Interviewer: What surface of the target does the binder cover?

Designer: The target is a MoaD/ThiS family protein from Bacteroidota. The binder, a nanobody, lies across a largely hydrophobic face of beta strands, the loops around it and the C-terminal tail. Nothing here comes from an assay: the structures and all effects on binding are a model's predictions.

Interviewer: The target sequence is: MTITVLMFGRIAELTGAQRQTLHDIPDTNRLQQHVTQMYPDMANLTYSIAVNTVMIRENTALTDGDTIALMPPFSGG

The starting nanobody, numbered sequentially rather than by an antibody scheme, is: EVQLVESGGGVVQPGGSLRLSCAASGSTSGIFAMAWYRQAPGKQRELVALIFSSGDTLSADSVKGRFTISRVNAKDTVYLQMNSLRPEDTALYYCYMDLKRGREFYDYWGQGTLVTVSS

The predicted pose of the binder on its target:
Amino acid sequence: MTITVLMFGRIAELTGAQRQTLHDIPDTNRLQQHVTQMYPDMANLTYSIAVNTVMIRENTALTDGDTIALMPPFSGG
Amino acid sequence: EVQLVESGGGVVQPGGSLRLSCAASGSTSGIFAMAWYRQAPGKQRELVALIFSSGDTLSADSVKGRFTISRVNAKDTVYLQMNSLRPEDTALYYCYMDLKRGREFYDYWGQGTLVTVSS
Repeated sequence: MTITVLMFGRIAELTGAQRQTLHDIPDTNRLQQHVTQMYPDMANLTYSIAVNTVMIRENTALTDGDTIALMPPFSGG
Repeated sequence: EVQLVESGGGVVQPGGSLRLSCAASGSTSGIFAMAWYRQAPGKQRELVALIFSSGDTLSADSVKGRFTISRVNAKDTVYLQMNSLRPEDTALYYCYMDLKRGREFYDYWGQGTLVTVSS
């Protein structure tokens, strides 16, 4: 099970990457935990998550081939 | 290959409005997201607004309520409507595009269009 994480704005600067492939992450709560473990500075950063172009506000299950976007703390339009 | 061309920049007084355009040409199938970034002199480039291919949009808090990103679905063109402009909005504004084709991702940047807000 493989997902791709796209990183925008300040997040890309903090992580040093615009894109990262992750394996065996079953939902967005686990994704956030993994990102904080890899990049401890992310623990102090509020950010928004989209799954396959749709903004999410609660824990969301992930499947193989999902594309996740991590974005600075924006208000939706 | 994709080319992004920005237009609509210029000099405007505080409180004024501008509309930036970004036209994409070339092989544009698979657009995942388009965005506007800006970079002021001596500052890091910052994300201003983003629109997903779904139509969902986001704007930075610093421009919320003043800037609106939009896209015409029949064209590979994205717009940034900028209202109530302030001197701190002065920057080079870049168009950005992310394409997904299968499991491959491609990102493209425009050359930028200058916006100057001064009295």

What does T57G do in the nanobody's CDR2?

Designer: Predicted affinity is higher, so this mutant becomes the incumbent, the best design so far and the base for further edits. T57 makes a backbone hydrogen bond with the target's terminal G77, while glycine has no stable contact. The binder's A60 also leaves target F74, and its K100 loses a bond to the backbone of target G65. These losses don't explain the gain, though glycine may let the loop relax.

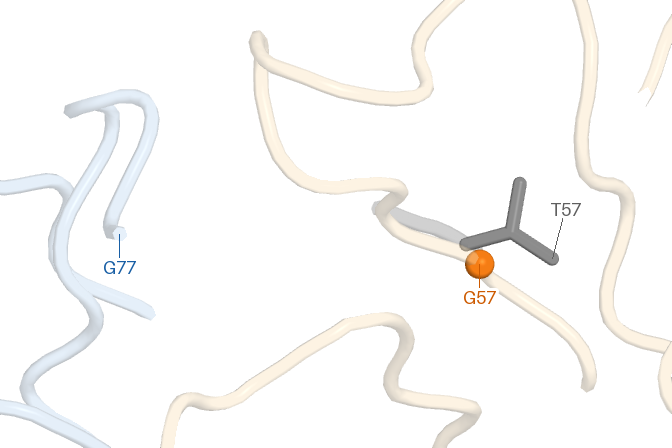
T57G near target G77, with the old side chain in gray, the new in orange and target residues in blue. In every panel, a dashed line is a polar contact in that particular model; the text goes by what most predictions agree on, which may be fewer bonds.

Interviewer: What about F105D in CDR3?

Designer: Predicted affinity is about the same, and the incumbent stays. F105 rests against target T4, L6, R19 and T67, and its backbone bonds to R19. Aspartate keeps only L6, while the binder's F32 picks up target N52. The ring appears less important than its broad contact suggests.

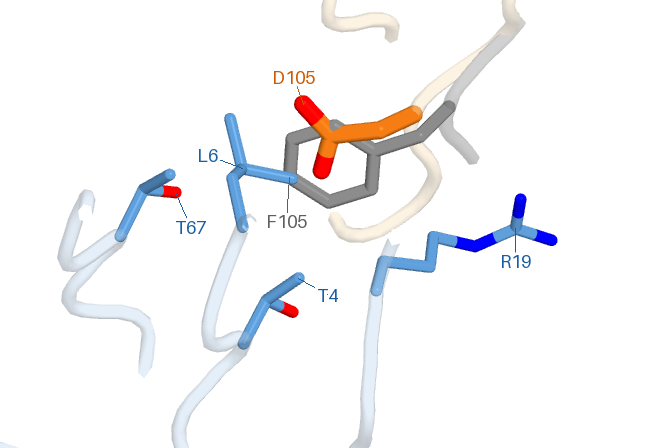
F105D with target T4, L6, R19 and T67.

Interviewer: And L58N, back in CDR2?

Designer: It leaves predicted affinity essentially unchanged. In the incumbent, L58 only grazes target M71. Asparagine lies against target F74 instead, as does the binder's L50, while F105 loses its backbone bond to target R19. The leucine probably contributes little, since a polar residue serves as well.

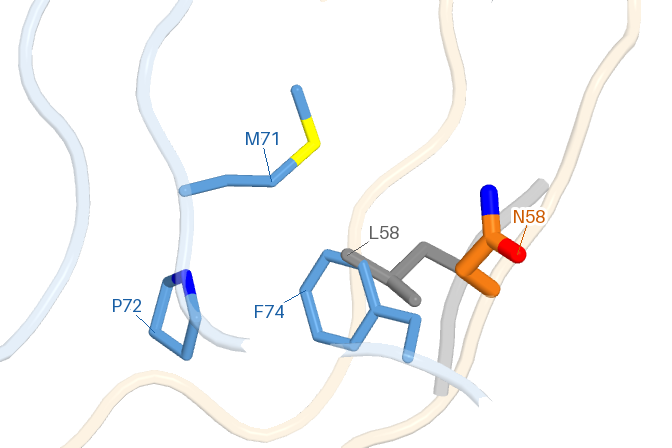
L58N with target M71, P72 and F74.

Interviewer: How does D98S in CDR3 fare?

Designer: There is no real change in predicted affinity. D98 sits against target L6, which the smaller serine merely brushes. Neither polar side chain is a natural partner for leucine, so the swap may cost little because there is little to lose.

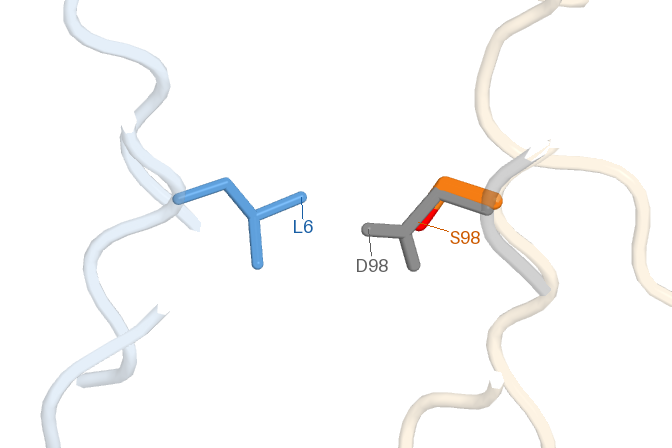
D98S beside target L6.

Interviewer: What happens with L50Y in CDR2?

Designer: Predicted affinity is far lower. The binder's L50 nestles against target F8 and M71, hydrophobic residues on the strands. With tyrosine, the complex has no reliable predicted arrangement, so I can't describe new contacts. A larger ring with a hydroxyl plausibly fits badly in that greasy spot.

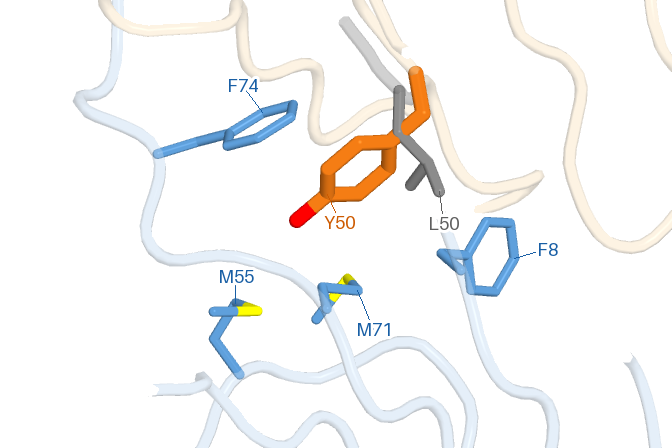
L50Y with target F8, M55, M71 and F74.

Interviewer: And L50F, the ring without the hydroxyl?

Designer: That mutant has lower predicted affinity than the incumbent. Phenylalanine retains the contacts with target F8 and M71, but the binder's framework Y37 no longer rests on target G9. The extra bulk may disturb how the neighbouring surfaces meet.

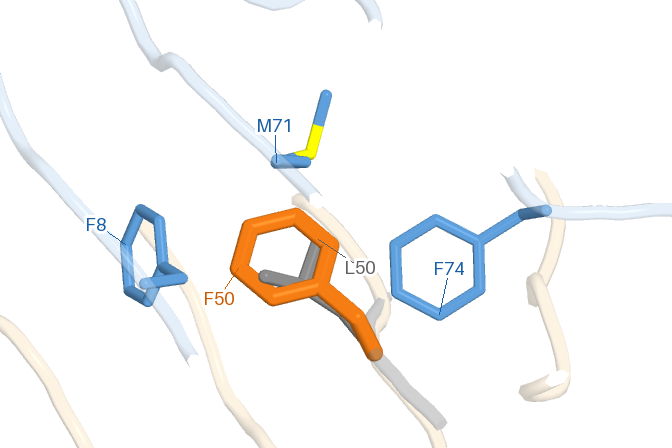
L50F with target F8, M71 and F74.

Interviewer: What does D107L do in CDR3?

Designer: Predicted affinity holds about level. D107 forms a salt bridge with target R19, whereas leucine leans on the adjacent Q18. Either the new contact compensates or the bridge is worth little, as is common when water competes for the charges. D107 stays.

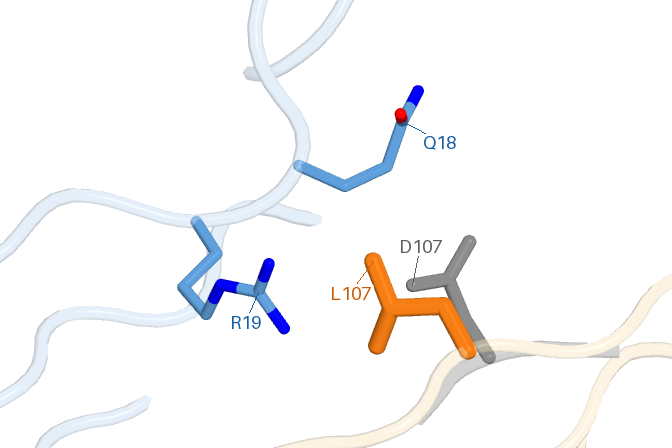
D107L with target Q18 and R19.

Interviewer: How about F52T in CDR2?

Designer: The result is a far lower predicted affinity. The binder's F52 spreads over target A50, T53, A69 and M71, and with threonine no binding arrangement can be predicted with confidence. Small residues such as those alanines leave room for a ring, and threonine is probably too short to fill it.

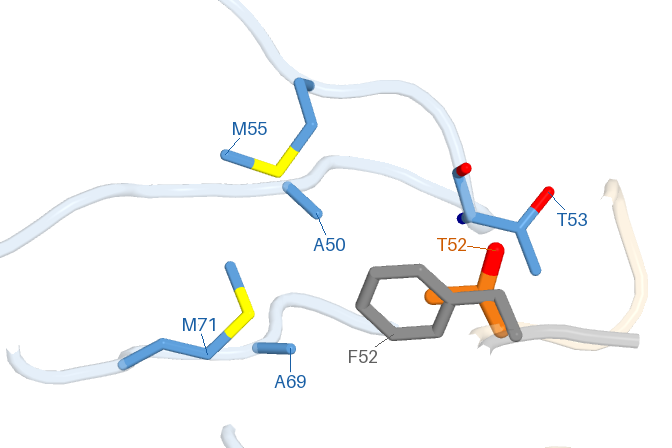
F52T laid onto the earlier design's pose, with target A50, T53, M55, A69 and M71.

Interviewer: What does F32L do in CDR1?

Designer: Predicted affinity is lower. F32 presses against target L6, T53 and T67, all of which leucine only skims. The binder's K100 also loses its hydrogen bond to target T67. Being hydrophobic seems insufficient here without the ring's reach.

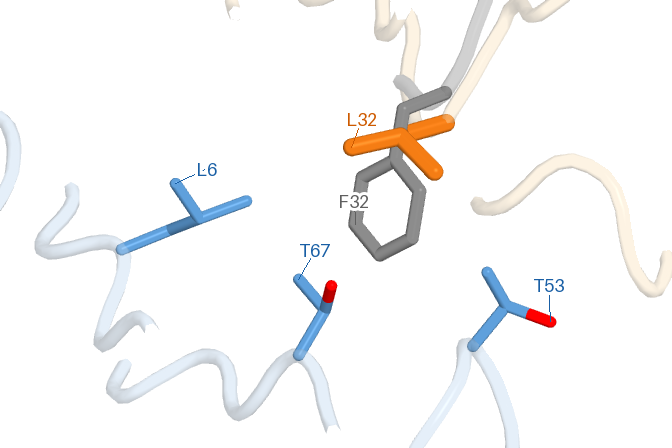
F32L with target L6, T53 and T67.

Interviewer: What comes of L58G?

Designer: Predicted affinity is higher, and the incumbent is now T57G+L58G. Leucine's faint contact with target M71 gives way to equally faint ones with F74 and S75. The larger changes are nearby: the binder's S54 settles against target T53, and its D56 meets target M55 and bonds to that residue's backbone. Binder Y37 loses its packing on target G9, and F105 its backbone bond to target R19. Since asparagine made no difference, I infer that glycine's small size or flexibility lets CDR2 seat better.

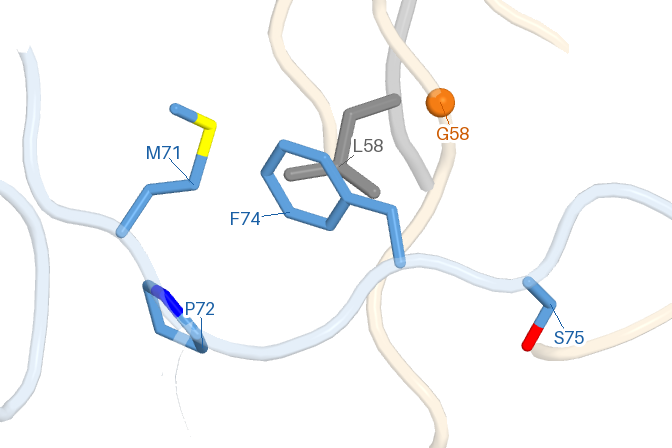
L58G with target M71, P72, F74 and S75.

Interviewer: And L50Q on that background?

Designer: Here predicted affinity is far lower. Leucine now contacts target F8 and F74, and glutamine reaches both too, so the contacts alone don't explain it. Burying a polar amide between aromatic rings probably costs hydrogen bonds to water that nothing replaces.

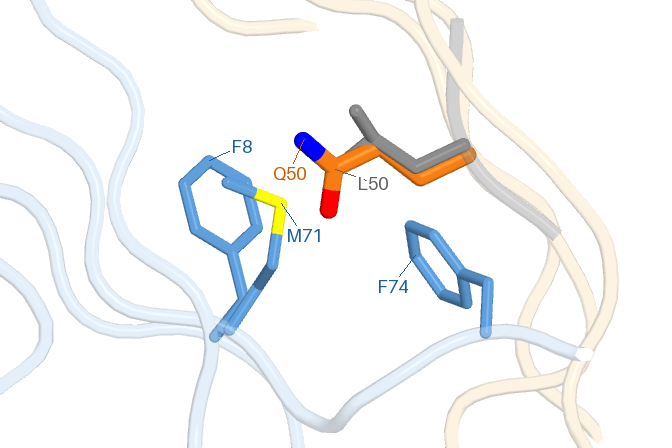
L50Q with target F8, M71 and F74.

Interviewer: What about D98L?

Designer: It gives higher predicted affinity and is carried forward, making the incumbent T57G+L58G+D98L. By now aspartate hardly reaches target L6 and R19, whereas leucine lies against target F8. The binder's S59 gains a backbone bond to target S75, although its Y37 and K100 lose hydrogen bonds to target G9 and T67. Serine earlier removed the charge without benefit, so the added hydrophobic surface is the likelier cause.

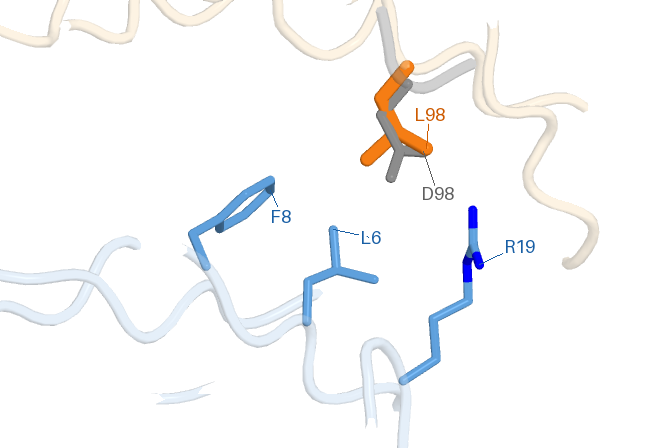
D98L with target L6, F8 and R19.

Interviewer: How does L50F behave in this incumbent?

Designer: Once again predicted affinity is lower. Phenylalanine keeps leucine's contacts with target F8 and F74 and adds M71, but the binder's S59 loses its bond to target S75. In both backgrounds the ring comes with a loss elsewhere, which suggests it is too large for the space.

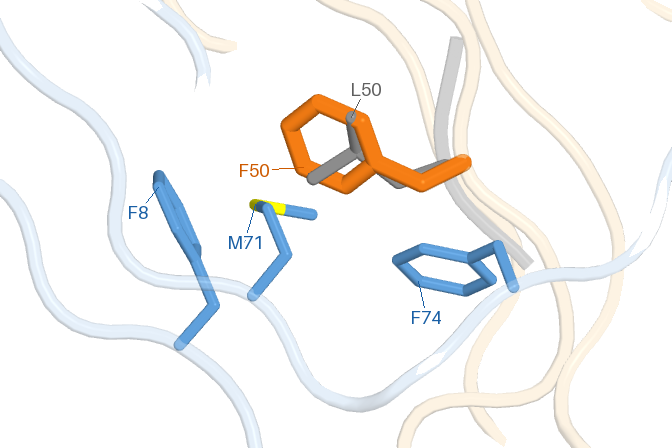
L50F with target F8, M71 and F74.

Interviewer: And L98I?

Designer: The two are about even in predicted affinity, so leucine stays. Isoleucine contacts target L6 instead of F8, and the binder's Y96 takes up F8. Binder Y37 and K100 regain their hydrogen bonds to target G9 and T67, while S59 loses its bond to target S75. Either aliphatic shape seems to suit this hydrophobic patch.

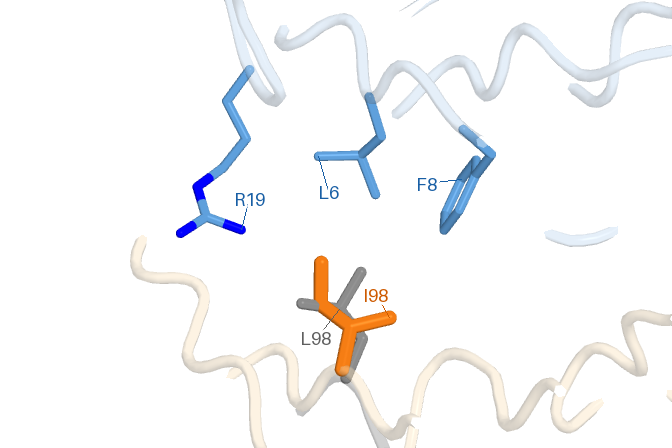
L98I with target L6, F8 and R19.

Interviewer: What does S54P do in CDR2?

Designer: This mutant's predicted affinity is lower. Serine lies against target T53 and bonds to its backbone. Proline has a backbone bond to T53 but loses the packing. The binder's D56 also lets go of target M55, and S59 loses its bond to target S75. Proline's rigid ring may pull the loop out of its favored shape.

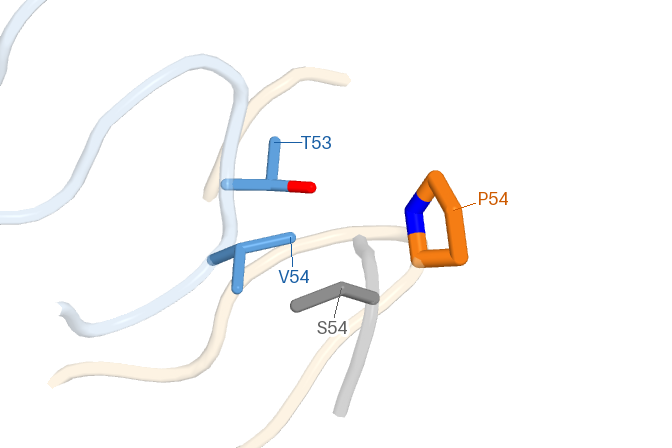
S54P with target T53 and V54.

Interviewer: How does F105Y fare?

Designer: Predicted affinity is much the same, and the incumbent stands. Tyrosine keeps phenylalanine's contacts with target T4, L6, R19 and T67 and adds a hydrogen bond to T67. The binder's K100 bonds to target G65 and T67, and its F32 meets target N52. The new bonds may only repay the cost of displacing water. Together with the aspartate result, this suggests a tolerant position.

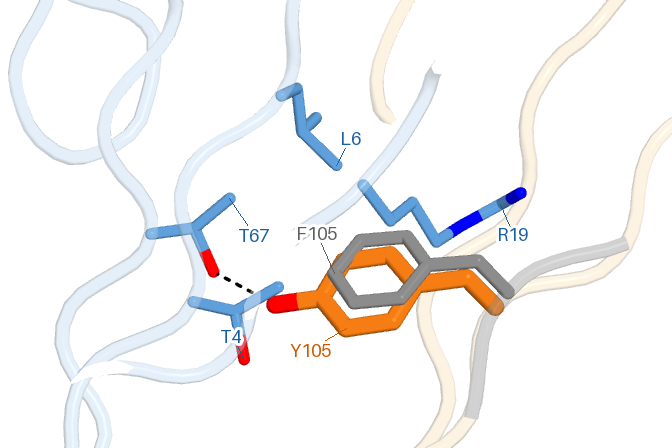
F105Y with target T4, L6, R19 and T67.

Interviewer: Which design is best overall?

Designer: T57G+L58G+D98L. Its predicted affinity is far higher than the starting nanobody's, and its interface is modelled with confidence.

Its sequence is: EVQLVESGGGVVQPGGSLRLSCAASGSTSGIFAMAWYRQAPGKQRELVALIFSSGDGGSADSVKGRFTISRVNAKDTVYLQMNSLRPEDTALYYCYMLLKRGREFYDYWGQGTLVTVSS

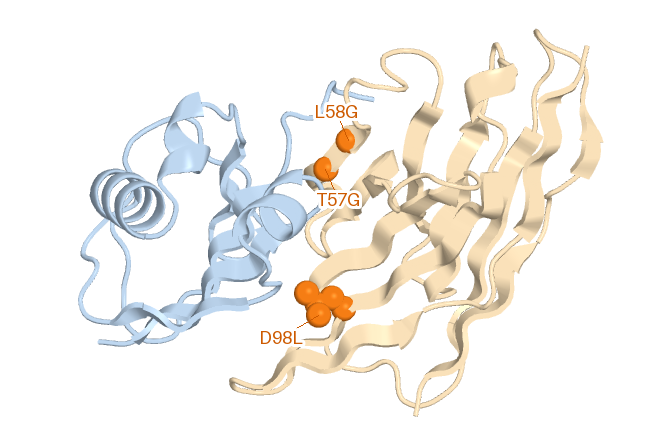
The whole final complex, with the target in pale blue, the binder in pale orange and side chains that differ from the start as orange spheres.

Interviewer: So what does this target want from a binder?

Designer: The predictions favor well-fitted hydrophobic side chains on the strand face. That means the binder's F52 over target A50, T53, A69 and M71, its F32 against target L6, T53 and T67, and its L50 against target F8 and F74. At binder position 98, leucine or isoleucine suits the patch formed by target L6 and F8.

In CDR2 they favor glycines at 57 and 58 and serine at 54, with the loop meeting target T53, M55 and S75. Binder positions 105 and 107 tolerate the edits tried, and extra hydrogen bonds or contacts don't by themselves raise predicted affinity. The edits to avoid are smaller side chains at binder positions 32 and 52, an aromatic or polar residue at 50, and proline at 54.